Shaping a nanobody against a Pseudomonas antitoxin domain

The starting design is a 126-residue nanobody that sits with all three CDR loops against a helical face of its target, a Pseudomonas protein containing an antitoxin Xre/MbcA/ParS-like toxin-binding domain. All structures and binding changes here are computed predictions, not experimental observations.

Target: MQPEQRNAVALRAAMTVLEQWKASPGQIQDILQIPAGNLDLSQEQLHRISIVLNIHEVLRTVFENPLNVYGFPAMKNDNPFFCGKSPLEVMAQGDMASLQATLKHVESLMNNGGW

Starting nanobody: EVQLQASGGGLVQAGGSLRLSCAASGRALRIGPMAWFRQAPGKEREFVTAIIRLDGSTSYTDSVKGRFTISRDNAKNTVYLEMNSLKPEDTAVYYCATVRRFTFEISVDESEYDYWGQGTQVTVSS

The predicted pose of the binder on its target:
């Protein structure tokens, strides 16, 4: 597959996920940092896409109810990791460490069976 | 947890064909690479082929190019390996494997794969 075709599929998948999470346009821009119409993606941009996709895939395994799968990222969360922010708000800080930490936290839910 | 069920092996004469299946269930990701490795008696496990389920990208080791085709059925979370023009050298236990986290790259290194099926025996007679 050509790199541009792979990038288009990957970006479309990440955009769909973020829209289902009800991310604002500003949050999407802060999370992905990809200008509209740009398919010449850097390795960092691909990594950001992969983190979004990985978070969603884990949520699909943790929650049976679609309302929770798609709703969890937008909900304020009193867990000490989120400190009252939603996962989307943490991700929208825009640094790679916040994205990676959010993924790691979501992965830990697989062991605890919930939020 | 993640369960991979490999099936479709058997005994076939040289020049014959077989179709292997690898069905993923449990907490398995639906978009990451799914790979086939094989291990012949007395040899190390080696990469055969893989597909990235998100975009359909494939990779094949040189010895199987043109004879083997990997494909996906995302609705069934299943990957298939169609093996044609089989040779005695293809005799091995075939294992499917996948990763815990999605990546855009296919690795030929078995240590990069987190989850493994039990394997299915393919025997090609002369």
């Amino acid at each position: 597959m050509q790199p541009e075709q792979r990038n288009a599929v990957a970006l479309r998948a990440a955009m769909t996920v973020l829209e289902q999470w009800k991310a604002s346009p500003g949050q999407i821009q802060d999370i992905l940092q990809i200008p509209a119409g740009n398919l010449d993606l850097s390795q960092e941009q691909l990594h950001r896409i992969s983190i979004v996709l990985n978070i969603h895939e884990v949520l699909r395994t943790v929650f049976e109810n679609p309302l929770n799968v798609y709703g969890f990222p937008a909900m304020k969360n009193d867990n000490p990791f989120f400190c009252g922010k939603s996962p989307l708000e943490v991700m929208a800080q825009g640094d790679m460490a916040s994205l990676q930490a959010t993924l790691k936290h979501v992965e830990s839910l697989m062991n605890n069976g919930g939020w | 947890e993640v369960q991979l069920q490999a099936s479709g092996g058997g005994l076939v004469q040289a020049g014959g064909s077989l179709r292997l299946s690898c069905a993923a269930s449990g907490r398995a990701l639906r978009i990451g690479p799914m790979a086939w490795f094989r291990q012949a008696p007395g040899k190390e496990r080696e990469f055969v082929t893989a597909i990235i389920r998100l975009d359909g990208s494939t990779s094949y080791t040189d010895s199987v190019k043109g004879r083997f085709t990997i494909s996906r059925d995302n609705a069934k979370n299943t990957v298939y390996l169609e093996m044609n023009s089989l040779k005695p050298e293809d005799t091995a236990v075939y294992y499917c494997a996948t990763v815990r986290r999605f990546t855009f790259e296919i690795s030929v290194d078995e240590s990069e794969y987190d989850y493994w099926g039990q394997g299915t025996q393919v025997t090609v007679s002369s």

Numbering is sequential along each chain, with no antibody scheme. In CDR1, R27, L29, R30 and I31 lie along the target's L53, E57, R60 and T61, with R27 also reaching M110. In CDR2, L54 and D55 meet the target's M1, V9 and A10. In CDR3, R100 and R101 form salt bridges to the target's E107, F102 rests on its S50, and F104 lies among its R6, A10, L46 and S50. Every substitution is in the nanobody, and each mutant is built on, and compared with, the best design so far.

1. R30->G with F104->V appears highly detrimental to predicted binding. R30 lay against the target's R60, and F104 covered a largely nonpolar patch. Both side chains shrink, plausibly leaving gaps, but the mutant has no reliable pose to inspect.

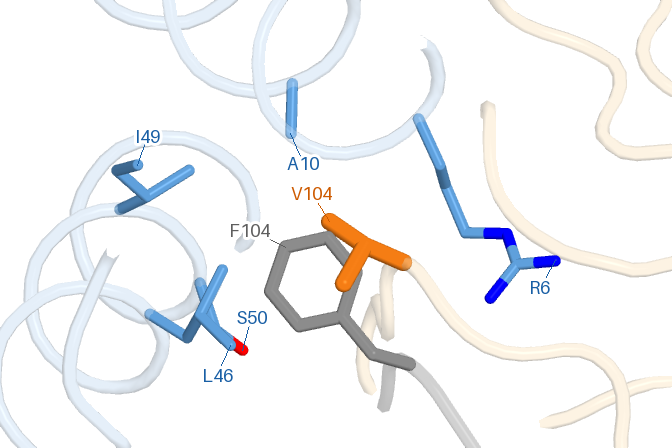
F104->V near the target's R6, A10, L46, I49 and S50, with the old side chain gray, the new one orange and target residues blue. Each close-up shows one of several predicted models, with close polar atoms joined by dashes; the text goes by what most predictions agree on, which may be fewer bonds.

2. L54->F with F104->I on the target: probable severe impairment. The nanobody's L54 and F104 both touched the target's A10. The replacements stay hydrophobic, so shape may be the problem, though the uncertain placement cannot confirm it.

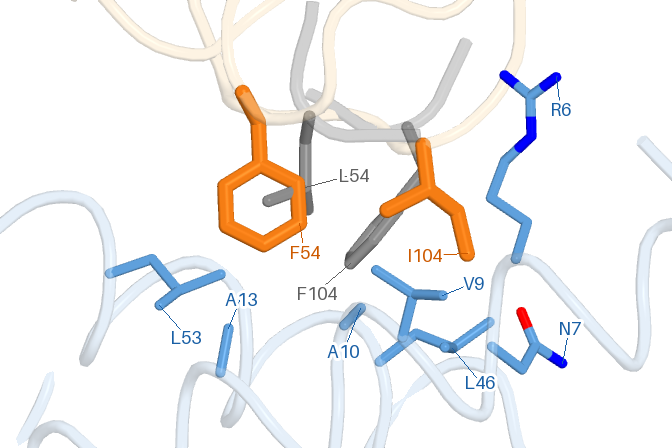
F104->I and L54->F near the target's R6, V9, A10, L46 and L53.

3. In comparison to the best design so far, the binder carrying S57->R and F104->R shows a large predicted loss of affinity. S57 only grazed the target's M1. No dependable pose emerges, but arginine at 104 would bring positive charge onto a greasy patch beside the target's own R6.

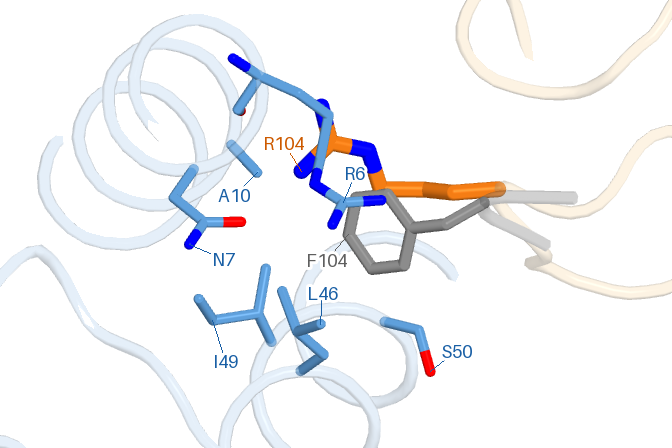
F104->R, laid onto the earlier design's pose, near the target's R6, A10, L46 and S50.

4. Here's my read on R30->W with F104->L: probably a large loss in affinity. The complex is again poorly defined. Tryptophan may crowd the target's R60, or leucine may fill the patch less well than a flat ring. Every mutant so far has lost F104, though never alone.

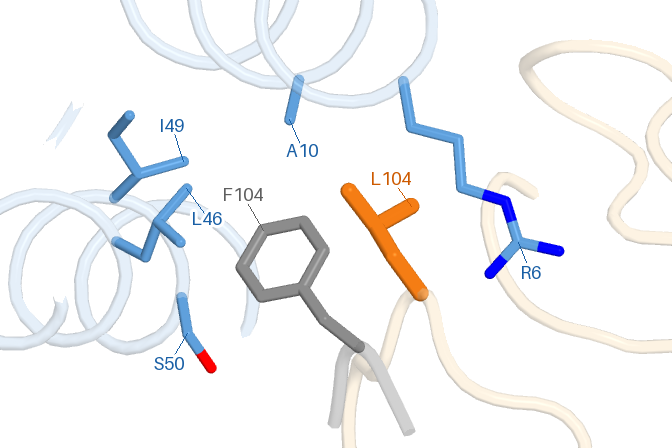
F104->L near the target's R6, A10, L46, I49 and S50.

5. Model output for L29->Y with R101->N: greatly impaired binding. L29 leaned on the target's E57, while R101 lay against L103 and paired with E107. The new pose is unreliable, but a short, neutral asparagine cannot make that salt bridge.

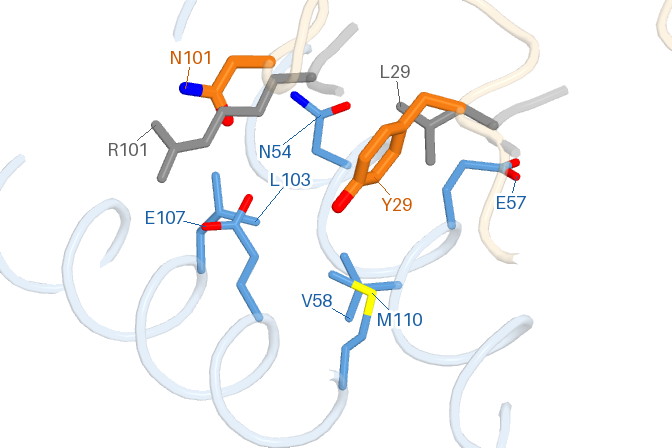
R101->N and L29->Y near the target's N54, E57, L103 and E107.

6. In the predictions, L29->F with F102->S appears to compromise binding badly, leaving no trustworthy pose. F102 covered the target's S50 and hydrogen-bonded to N54 through its backbone. Serine could keep that bond but not the cover, and a ring at 29 may also fit poorly.

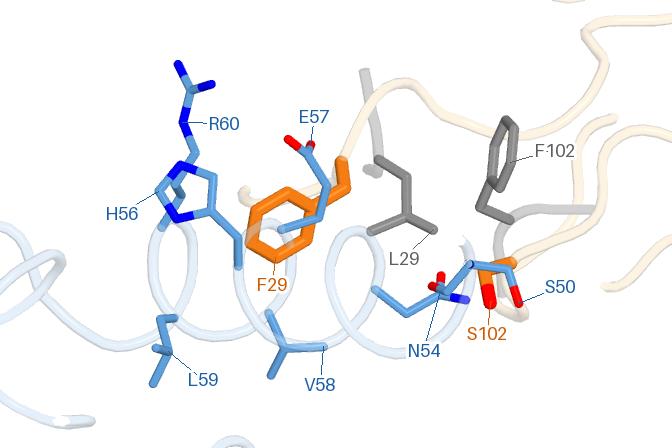
F102->S and L29->F, laid onto the earlier design's pose, near the target's S50, N54, E57 and R60.

7. L29->P with S57->Y appears highly beneficial to predicted binding. The nanobody's Y57 lies against the target's R6, where serine only brushed M1, and aromatic rings suit arginine's flat end. P29 touches the target's E57 and R60 only lightly, but neighboring A28 gains a backbone hydrogen bond to R60, while D55 loses contact with M1. Either substitution could be responsible, and both carry forward.

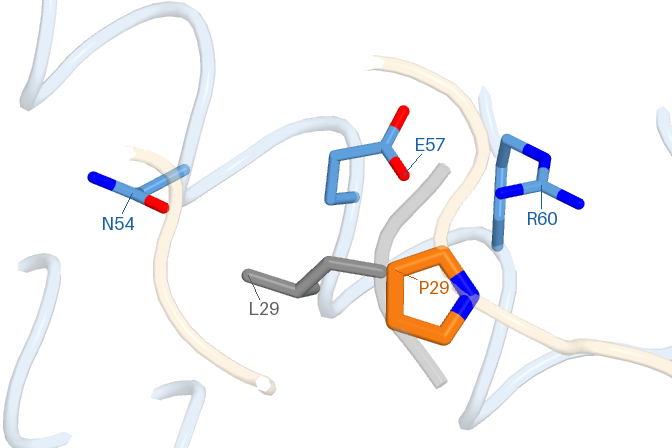
L29->P near the target's N54, E57 and R60.

8. R27->M, D55->N and F104->Y on the target: probable severe impairment, with no credible pose. In the best design so far, R27 forms a salt bridge with the target's E64 and D55 with its R6. Both charges disappear, and tyrosine adds a hydroxyl to a ring nestled against A10, L46 and I49. Any of these could hurt.

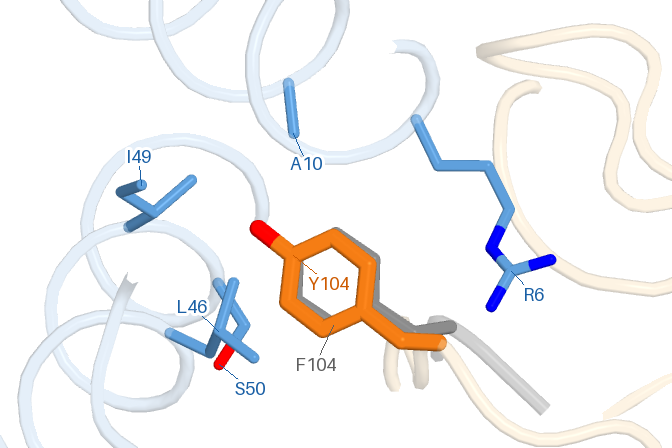
F104->Y near the target's R6, A10, L46, I49 and S50.

9. In comparison to the best design so far, the binder carrying R27->K and P29->I shows a predicted gain in affinity. I29 makes fuller contact with the target's E57 than proline did. K27 still rests on T61 but gives up arginine's hydrogen bond there and the E64 salt bridge, so those seem dispensable. Both substitutions are kept.

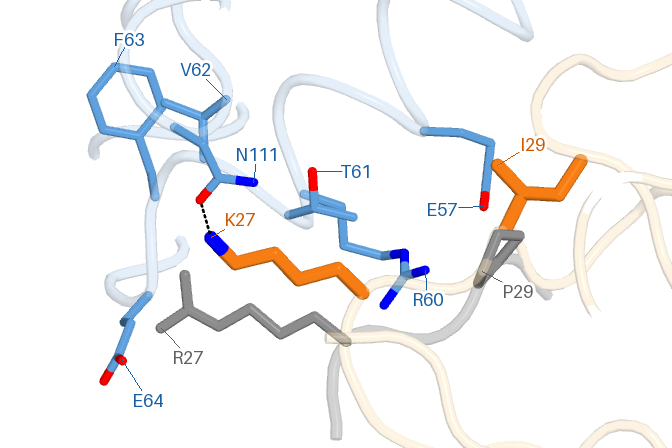
R27->K and P29->I near the target's E57, R60, T61 and E64.

10. Here's my read on I29->N, R30->S and T103->V: probably no real difference in affinity. S30 adds a side-chain hydrogen bond to the target's E57 and removes a positive charge beside R60, but N29 only skims N54 and E57, so gains and losses may cancel. Neither residue at the nanobody's position 103 makes lasting target contact. None of these is kept.

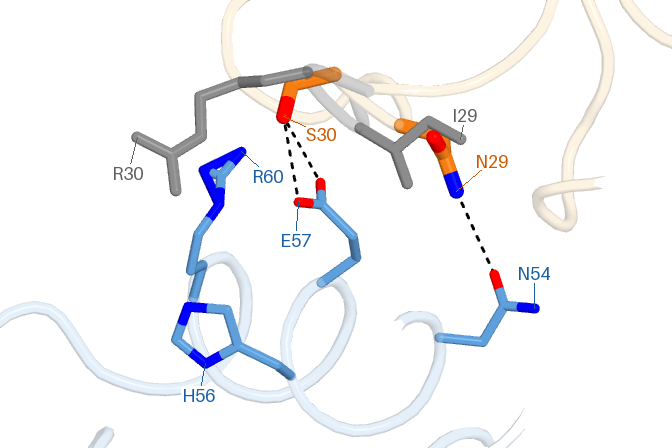
R30->S and I29->N near the target's N54, E57 and R60.

11. Model output for R101->Y with F102->W: greatly impaired binding. Y101 still reaches the target's L103 and E107, but a hydrogen bond replaces the salt bridge. W102 keeps phenylalanine's contacts with S50, L53 and N54, while F104 gains packing against R6 and loses A10 and S50. I suspect the lost charge, or the bulkier rings unseating F104.

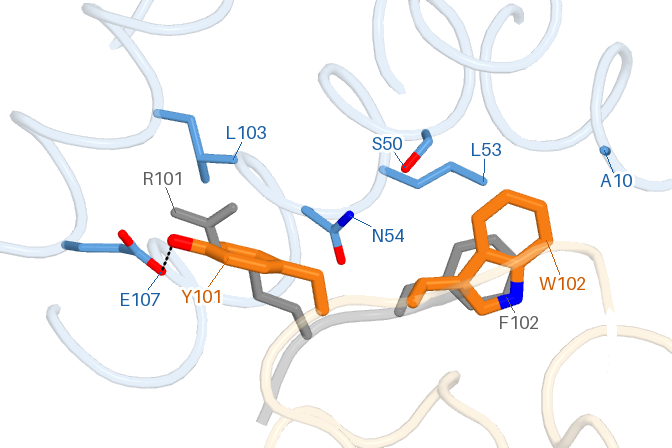
F102->W and R101->Y near the target's S50, L53, N54, L103 and E107.

12. In the predictions, Y57->E, R101->H and F102->H appear to compromise binding badly, and the pose becomes uncertain. Glutamate removes the ring from the target's R6. Histidine, mostly neutral, is likely a weak partner for E107 at 101 and a more polar cover for S50 and L53 at 102.

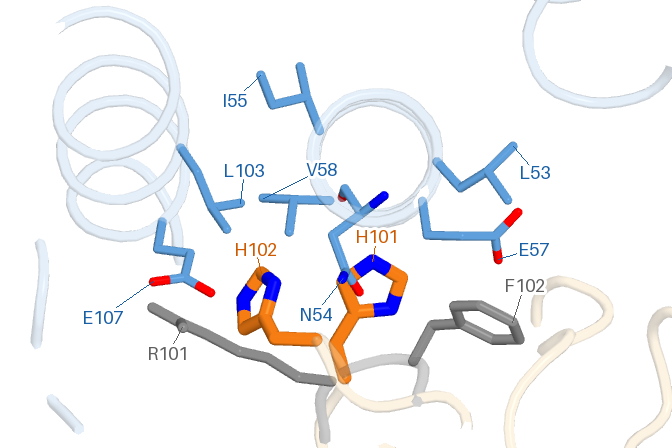
R101->H and F102->H, laid onto the earlier design's pose, near the target's L53, N54, L103 and E107.

13. D55->Q with Y57->L appears highly detrimental to predicted binding. Q55 hydrogen-bonds to the backbone of the target's R6 but loses the salt bridge and the contact with V9. L57 still touches R6, yet F104 loses its backbone hydrogen bond to it. The whole grip around this arginine seems to loosen.

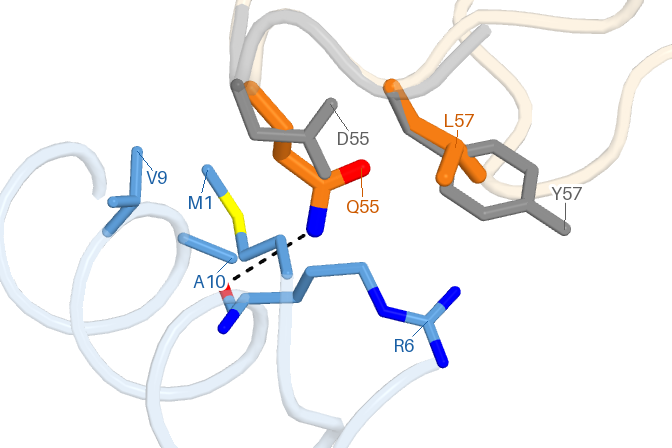
D55->Q and Y57->L near the target's M1, R6, V9 and A10.

14. R30->G, L54->E and R100->N on the target: probable severe impairment. R100 by now only grazes the target's E107, and the nanobody's L54 lightly touches V9, A10, A13 and L53. Glutamate among those nonpolar residues could be costly, as could a flexible glycine in CDR1, but no reliable pose settles it.

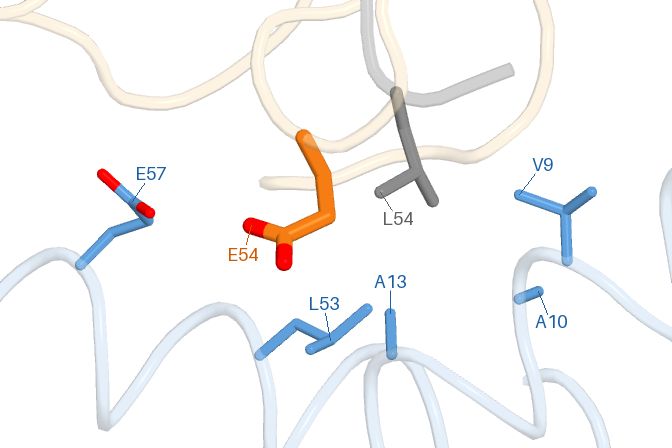
L54->E near the target's V9, A10, A13 and L53.

15. In comparison to the best design so far, the binder carrying F104->D and Y115->R shows a large predicted loss of affinity and no convincing pose. Y115 had no persistent target contact, so my suspicion falls on aspartate, a small charged group where the target offers A10, L46 and I49.

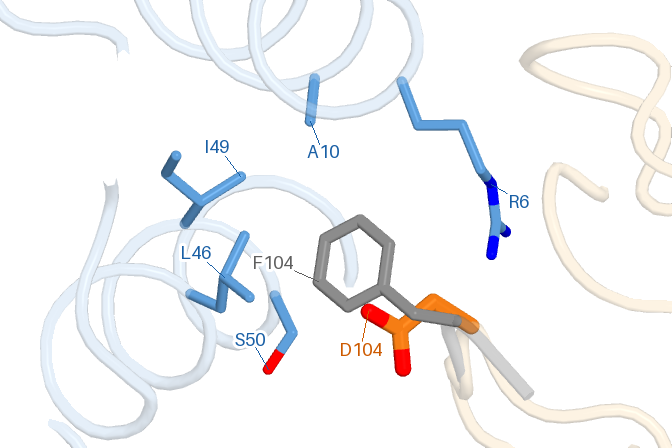
F104->D, laid onto the earlier design's pose, near the target's R6, A10, L46 and I49.

16. Here's my read on I29->N, R30->S and V99->K: probably a gain in affinity. N29 keeps contact with the target's E57 and hydrogen-bonds to N54. S30 retains the backbone bond to E57 and adds hydrogen bonds to E57 and R60, where arginine put like charges together. Mutant 10 had the same CDR1 pair without a predicted gain, so V99->K may help or T103->V may have hurt. Neither position steadily touches the target, so contacts do not say which. All three substitutions carry forward.

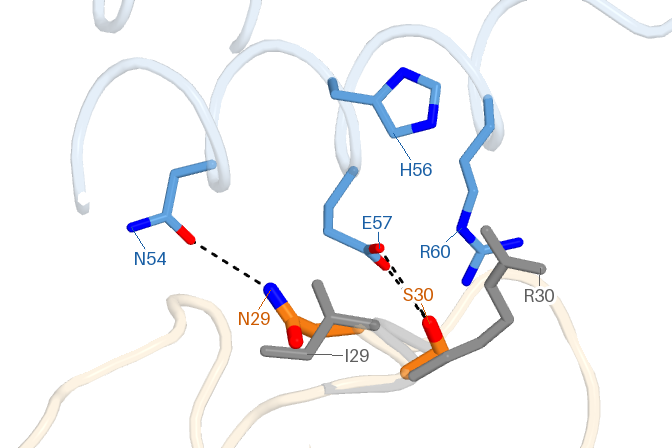
R30->S and I29->N near the target's N54, H56, E57 and R60.

17. Model output for D55->N with R101->L: greatly impaired binding. N55 still touches the target's R6 but loses the salt bridge, along with M1 and V9. L101 keeps N54 but loses L103 and E107, and F104 loses its backbone bond to R6. R100 picks up a salt bridge to E107, apparently too little to compensate.

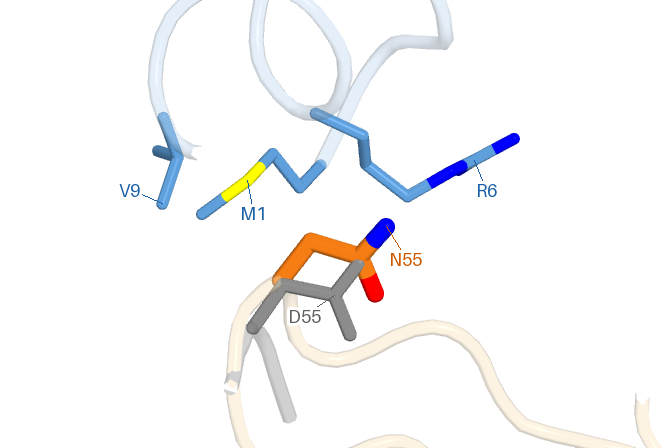
D55->N near the target's M1, R6 and V9.

The best design overall is mutant 16, which has a confidently modelled interface and is predicted to bind far better than the start. Its net substitutions are R27->K, L29->N, R30->S, S57->Y and V99->K.

Final nanobody: EVQLQASGGGLVQAGGSLRLSCAASGKANSIGPMAWFRQAPGKEREFVTAIIRLDGYTSYTDSVKGRFTISRDNAKNTVYLEMNSLKPEDTAVYYCATKRRFTFEISVDESEYDYWGQGTQVTVSS

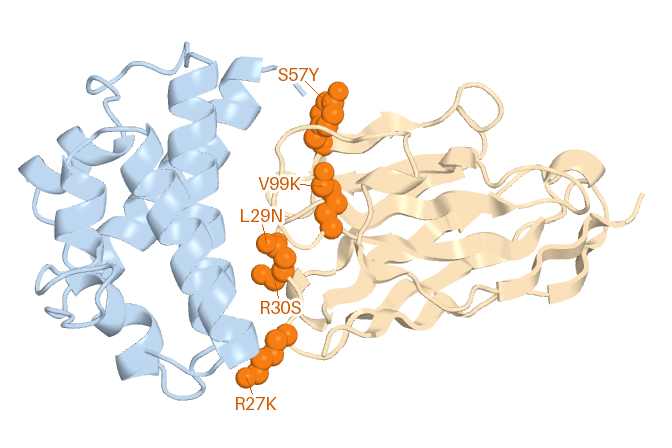
The final complex, with the target pale blue, the nanobody pale orange and side chains that differ from the start as orange spheres.

For this target, the predictions favor a hydrophobic CDR3 center flanked by complementary charges. F104 covers the target's A10, L46 and I49, and F102 covers S50 and L53, with nonpolar L54 and I31 of the nanobody alongside. On one flank, R101 pairs with the target's E107. On the other, acidic D55 and aromatic Y57 hold its R6. CDR1 is more adaptable, and does best with small hydrogen-bonding residues at 29 and 30 facing the target's N54, E57 and R60, and with lysine at 27 against T61.

The predictions argue against replacing either phenylalanine, even with another ring, against neutralizing D55 or R101, and against putting charge on the nonpolar patches. Every such mutant fared much worse, although substitutions always came in combination, so each position's importance remains an inference.